# A minibinder against a murein transglycosylase

A tryptophan on one of the target's helices sits in the middle of a broad, largely nonpolar site, with more aromatic side chains to either side and charged ones around the rim. The target is a murein transglycosylase from Alphaproteobacteria, possibly a single domain of it, and the binder is a 67-residue miniprotein with four helices. All structures and binding effects here are predicted by computer, and none is measured.

Target sequence: MAWLDAGYASPLPTATSEEAEVGRCIRNAARGQRWLEKTLWGLRDQEGGWIGAEIQNSNGSHDLGPLQINSWWIPKLAELLDRPPAQIRIWLRDDPCFNAEAARWIFASALSTTGDYWKSVGIYHSPKTLRQLRYAARVSQHLMARFGPAVFRSNPH

Starting binder: MDDKEYLKKIGLIKDDSSIDKGYKKFAKSPITYETISLEFLEFFIKNYGGDEENLSFYKRIKKKLKK

That tryptophan is target W105. Binder helix 3 runs across it toward target F98 and W91, helix 4 lies by target L80 and D82, and helices 1 and 2 flank target Y117 and W118. Every replacement is in the binder, and each variant is built on and compared with the working design, the best one so far.

## Helix 3 and the outer contacts

The first variant is L7S/Y48N. Binder L7 rests against target W118, A136 and A137, while Y48 lies on target W91 and F98 and hydrogen-bonds to D95. This variant is expected to be a much weaker binder and is dropped. It has no reliable placement on the target. Both replacements trade nonpolar surface for a small polar group, and either could be responsible.

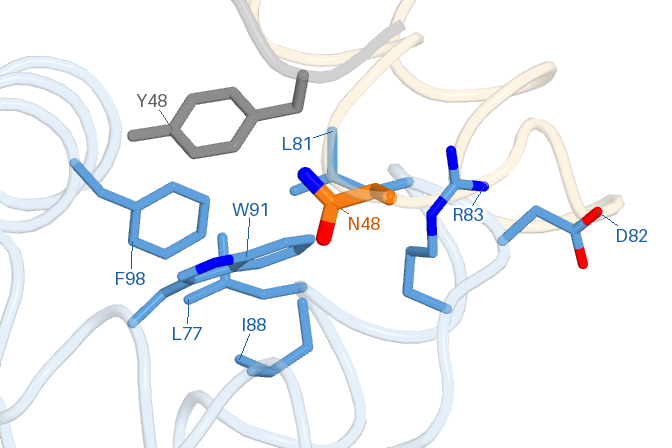
Y48N overlaid on the earlier pose near target L81, R83, W91 and F98, with the old side chain gray, the new one orange and target residues blue. In every panel, a dashed line is a polar contact in that particular model; some don't hold up in repeat predictions, and the text doesn't count them.

Y33F removes the hydroxyl from a binder tyrosine that leans on target W105. It scores level with the working design, which keeps Y33. The phenylalanine meets W105 too, suggesting that the ring makes this contact and the hydroxyl adds little.

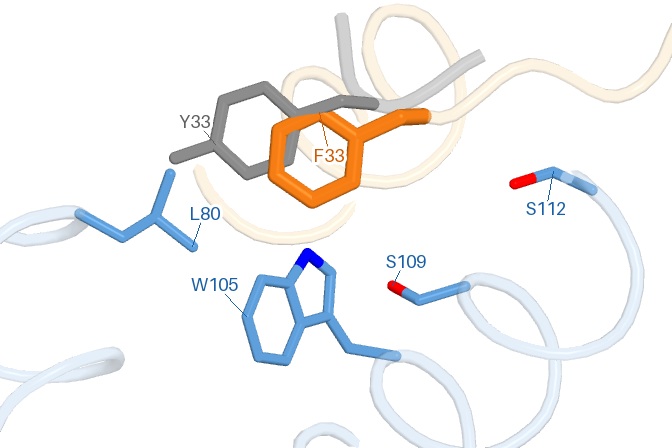
Y33F beside target W105, S109 and S112.

Y48V changes only the tyrosine that spans target W91, F98 and D95. The predicted effect is strongly negative, so Y48 stays. No dependable pose emerges. Valine is nonpolar but short and unable to hydrogen-bond through its side chain, so, together with Y48N, it points to a need for tyrosine's ring, its hydroxyl or both.

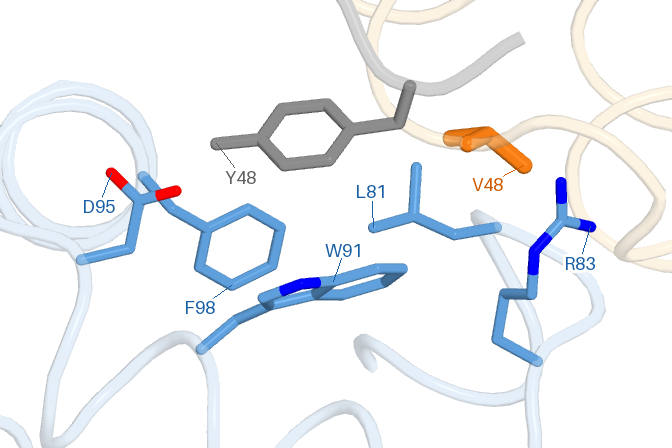
Y48V overlaid on the earlier pose, with target W91, D95 and F98.

In helix 4, N54K replaces an asparagine that hydrogen-bonds to target R83 and the backbone of L81. The predicted effect is neutral, and the variant is not adopted. K54 finds no lasting partner, and binder S18 loses its bond to the target V151 backbone, but binder E53 gains a salt bridge to target R83. That bridge may offset the losses.

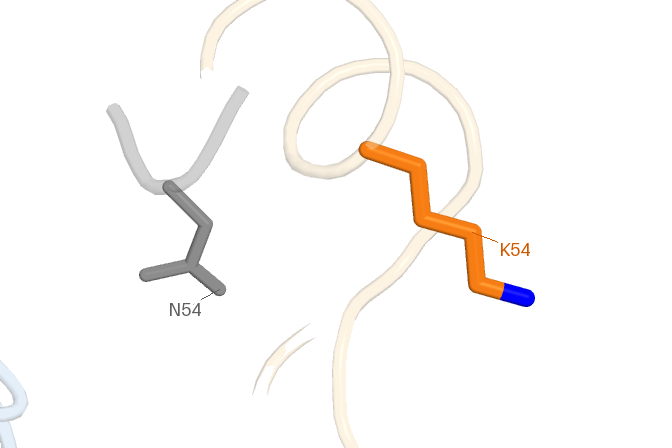
N54K, with the old binder overlaid on the new pose and no target residue near enough to show.

F44E puts a carboxylate in place of a ring nestled among target L81, R83, W91 and F98. It is predicted to destabilize the complex severely and is discarded. The binder's position becomes uncertain. Even with R83 nearby, this mostly nonpolar hollow probably cannot repay the cost of stripping water from a charge.

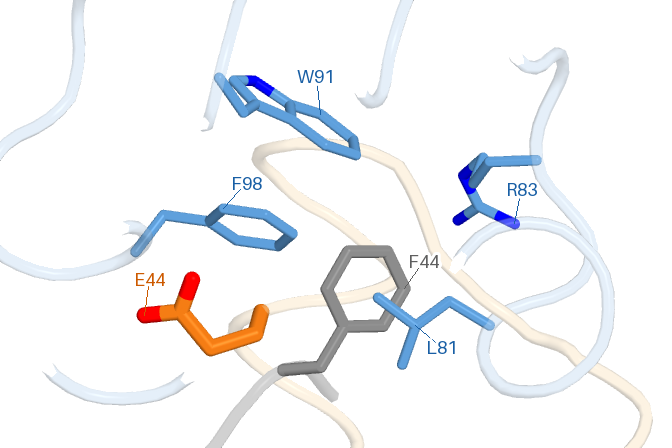
F44E overlaid on the earlier pose, among target L81, R83, W91 and F98.

## Helices 1 and 2 and their connecting loop

Y6F alters a binder tyrosine lying against target L133. The variant is expected to bind about as well as the working design and is set aside. F6 only grazes target L133 and A137, and helix 1 loses some contact with target W118 and A136. The ranking seems to tolerate modest loosening here.

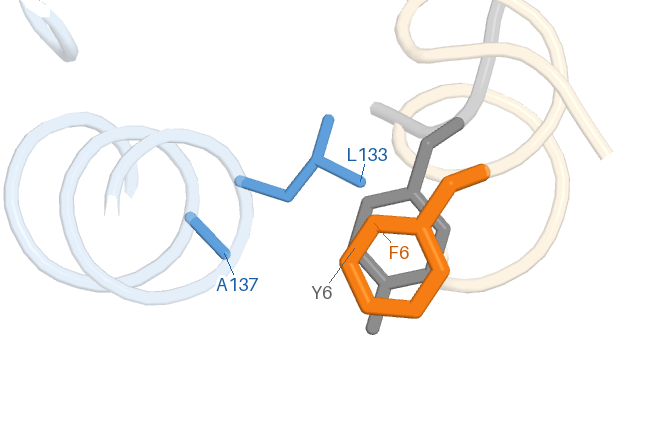
Y6F next to target L133 and A137.

F26W enlarges a helix 2 ring that touches target Q33, W35 and L111. It is predicted to stabilize the complex and joins the working design. W26 keeps Q33 and W35 but no longer rests on L111. The broader indole may cover this mixed polar and aromatic patch better, although the contacts alone do not explain the gain.

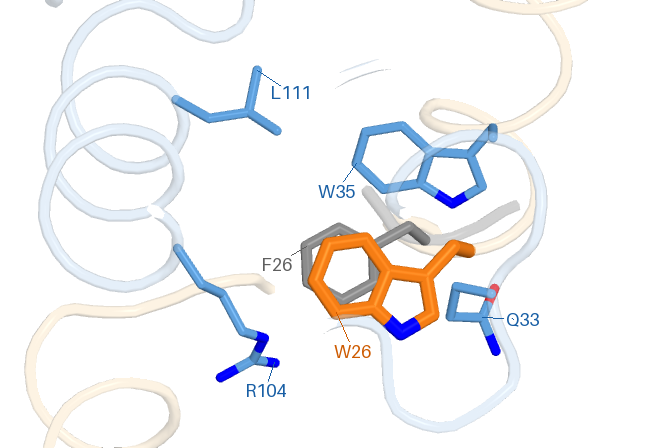
F26W with target Q33, W35 and L111.

L12W brings a tryptophan into the binder loop, where leucine meets target A137 and Q141. This variant scores below the working design, so leucine remains. W12 makes no persistent contact, and binder D3 leaves target W118 and K119, while binder I19 gains a backbone hydrogen bond to target V151. The indole may be too bulky for the leucine's place, shifting this end of the binder.

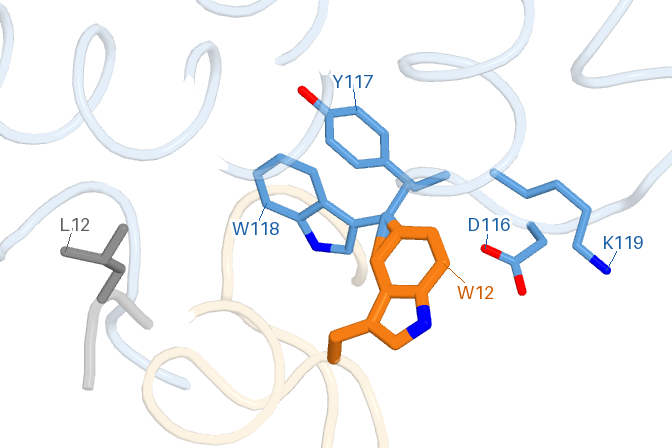
L12W, with the old binder overlaid on the new pose, near target Y117, W118 and K119.

S17D/K25I combines two peripheral replacements: binder S17 brushes target F152 and R153, and K25 has no regular partner. Predicted binding is essentially unchanged, and neither is kept. D17 just reaches F152 and forms no salt bridge with R153, while I25 stays clear of the target. Both probably engage too little to matter.

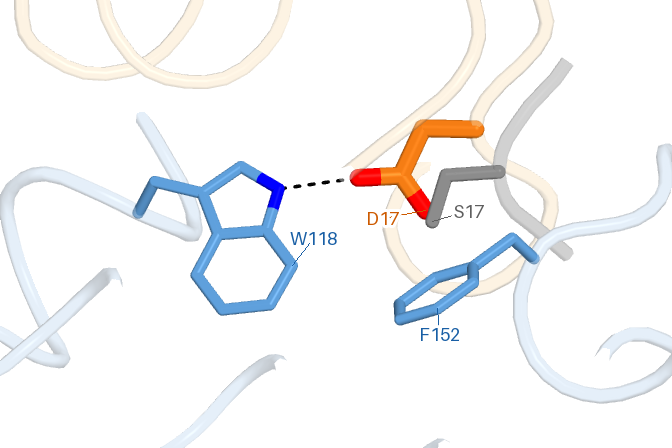
S17D near target W118 and F152.

## Along helix 3, with I19 of helix 2

F40W/F44L changes two binder phenylalanines. F40 sits among target L77, F98, E101, A102 and W105, and F44 occupies the hollow by target L81, R83, W91 and F98. The pair scores far below the working design and is abandoned. No convincing complex is modelled. Tryptophan could overfill one pocket and leucine underfill the other, but their effects cannot be separated.

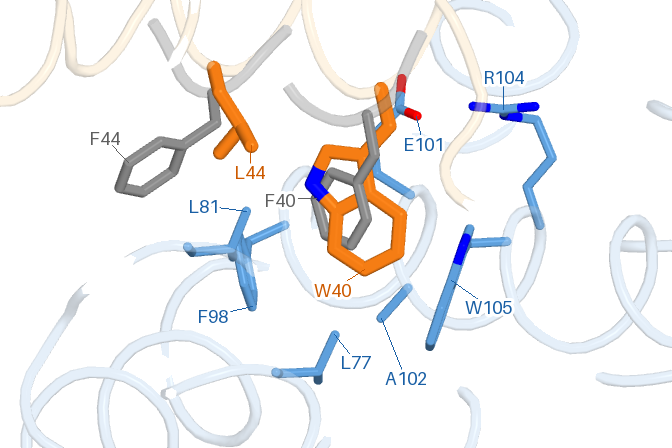
F40W/F44L with target L77, L81, F98, A102 and W105.

Next is I19V/E39L. Binder I19 touches target Y117, L143 and V151, while E39 forms a salt bridge with target R104 and a backbone hydrogen bond to target R31. The predicted effect is negative, and the working design stands. V19 retains only Y117, and L39 keeps the backbone bond but merely rests against R104. Shorter reach, the lost charge pair or both may outweigh the new contacts that binder L12 and F40 make.

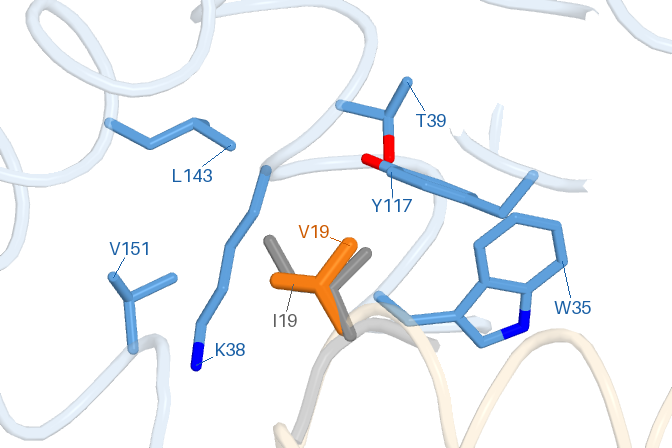
I19V with target Y117, L143 and V151.

E39S/F43R replaces the same glutamate, partner of target R104, and a ring lying on target C97, F98 and E101. A far weaker binder is expected, so both originals stay. The pose cannot be trusted. Serine cannot form the salt bridge, and arginine puts a charge where a ring covered F98. Either might account for the result.

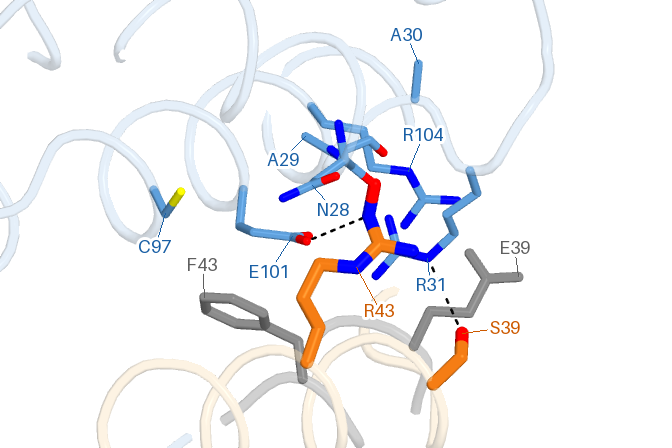
E39S/F43R near target R31, C97, E101 and R104.

I36K swaps out a binder isoleucine set against target W105, A108 and S109. It is predicted to destabilize the complex and is not carried forward. K36 holds on to A108 alone, although binder W26 and F40 pick up contacts. A flexible, charged chain is probably a poor substitute for a branched hydrocarbon against the face of W105.

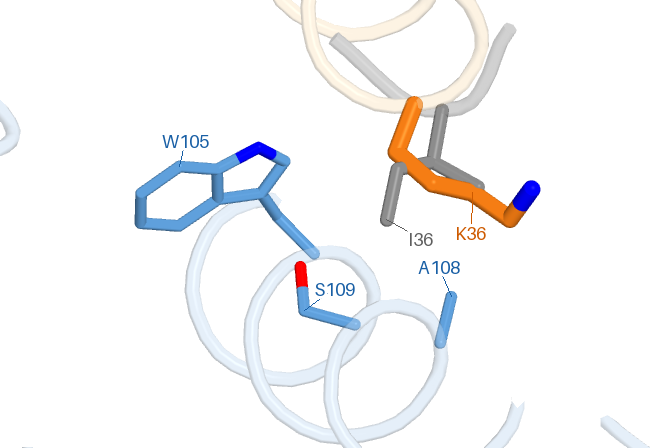
I36K beside target W105, A108 and S109.

## Helix 4

E53K reverses the charge of a binder residue that has no consistent target contact in the working design. It scores about the same, and E53 is retained. K53 forms a salt bridge with target D82 and binder I19 reaches target W35, but binder D3 loses target W118 and K119. An exposed ion pair may be worth little, or the changes may cancel.

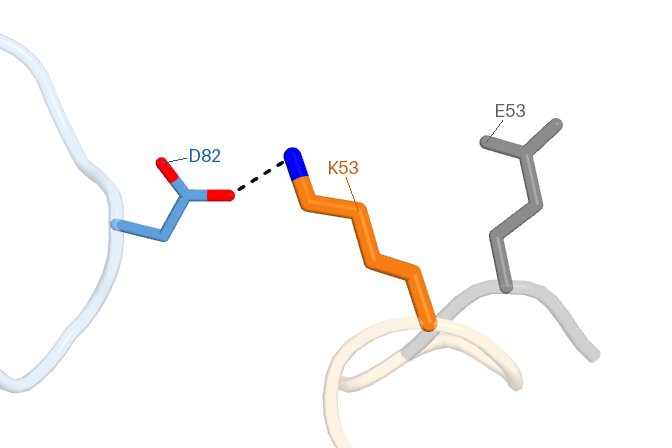
E53K with target D82.

One turn along, F57K replaces a ring that now lies against target L81 and D82. This variant is expected to be a stronger binder and becomes the working design. K57 pairs with D82 and hydrogen-bonds to the backbone of target E79 and L80, while binder F40 gains contact with L80 and L81. Backbone carbonyls at the end of a helix suit an ammonium group, which may be why this lysine helps where K53 did not.

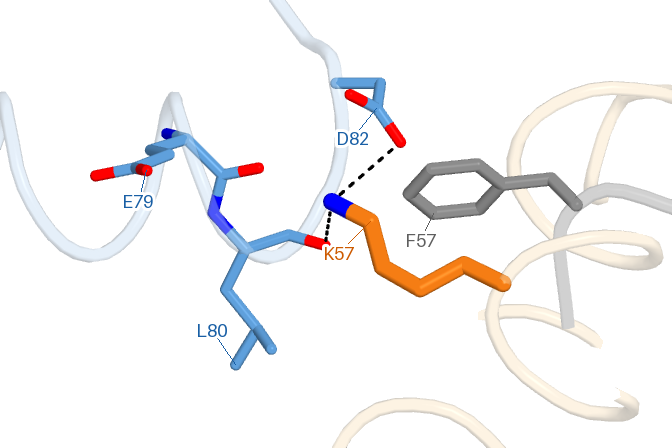
F57K, with the old binder overlaid on the new pose, by target E79, L80 and D82.

## The N-terminus, helix 2 and the loop after it

D2S/D3V removes two binder charges. D2 sits close to the like charge of target D116, and D3 touches target W118, K119 and L133. The pair scores above the working design, and both are adopted. S2 has no stable contact and V3 keeps the same neighbors, while binder W26 loses a hydrogen bond to target Q33. Relief of repulsion and a better nonpolar match to W118 and L133 are both plausible, and neither is tested alone.

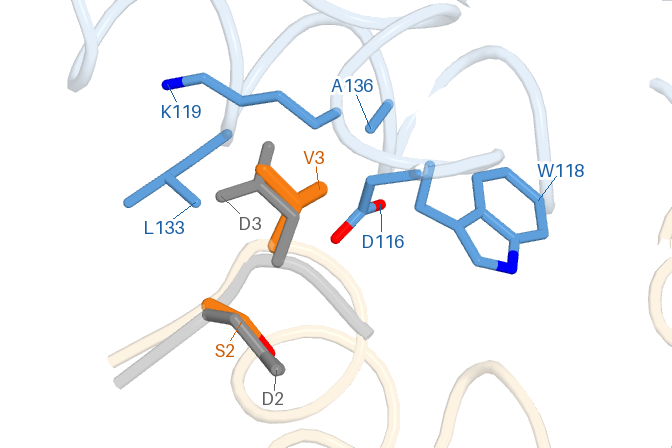
D2S/D3V with target D116, W118, K119 and L133.

In S18P/A27L, the serine hydrogen-bonds to the backbone of target V151 and R153, whereas the alanine has no steady partner. The predicted effect is positive, and both replacements carry forward. P18 gives up those bonds and lightly touches target W35 and the stretch from A150 to R153. L27 reaches target L111 and G115. Nearby, binder W26 gains target A108 and Y23 loses its bond to the G115 backbone. Leucine may add buried surface and proline may steady the start of helix 2, but the credit cannot be divided.

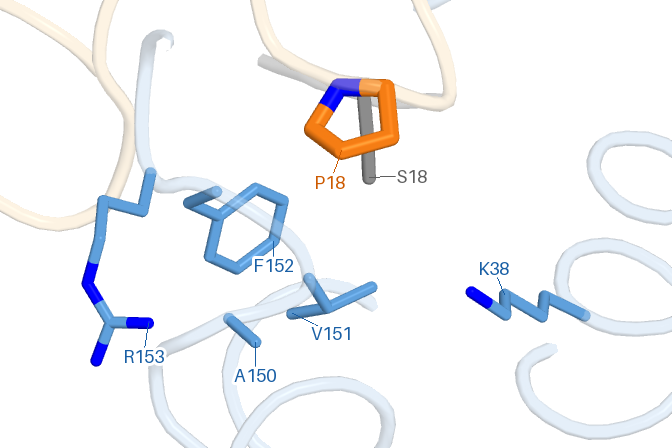
S18P near target A150, V151, F152 and R153.

T32V exchanges a hydroxyl for a methyl at a binder loop position that skims target S112. The variant is expected to be a weaker binder, so threonine stays. V32 makes the same faint contact, but binder Y33, S37 and Y48 lose contact with target W105, L80 and D95, respectively, while L41 gains L80. The hydroxyl may cap the start of helix 3 and help position it, which the local target contact would not reveal.

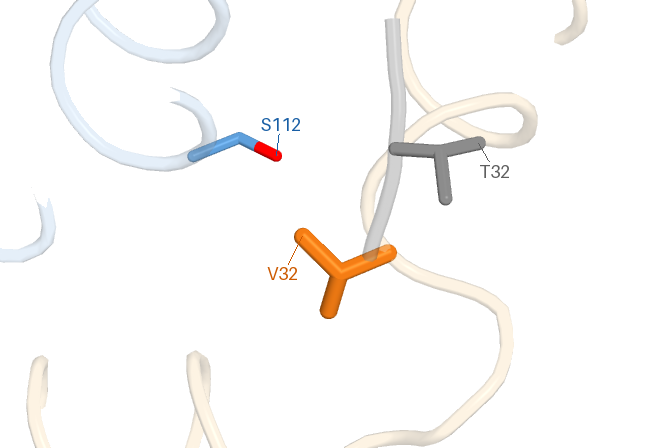
T32V, with the old binder overlaid on the new pose, beside target S112.

## The whole interface

The best design carries D2S/D3V/S18P/F26W/A27L/F57K. It scores far above the starting binder, and its interface is modelled with confidence.

Final binder: MSVKEYLKKIGLIKDDSPIDKGYKKWLKSPITYETISLEFLEFFIKNYGGDEENLSKYKRIKKKLKK

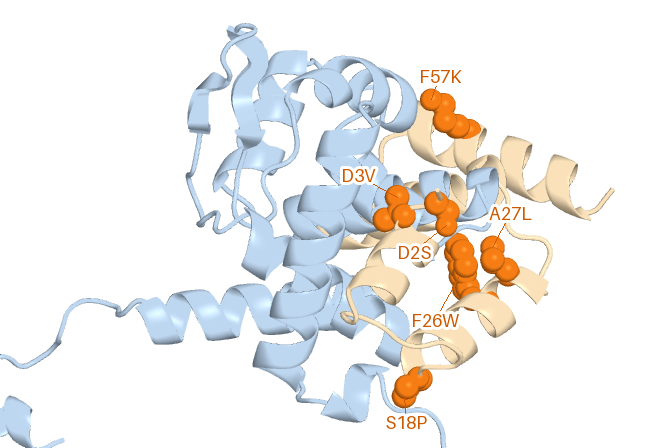
The final complex, with the target pale blue, the binder pale orange and the side chains that differ from the start as orange spheres.

The predictions favor an aromatic helix 3 over target F98, W91 and W105. Binder F44 and Y48 have the most direct support, while F40 and F43 lie in the same patch but are changed only in pairs. Around them, the preference is for a branched nonpolar residue at binder position 36, either tyrosine or phenylalanine at 33, and threonine at 32. Keeping E39 opposite target R104 and I19 against target Y117 is favored as a pair.

Toward the edges, the predictions favor tryptophan at binder 26 by target W35, leucine at 12, and lysine at 57, where it reaches both target D82 and backbone carbonyls. They also favor uncharged S2 with V3 near target D116 and W118, and P18 with L27 at either end of helix 2. They argue against a charge at 36 or 44, a small side chain at 48, tryptophan at 12, and counting on a rim salt bridge alone to strengthen binding.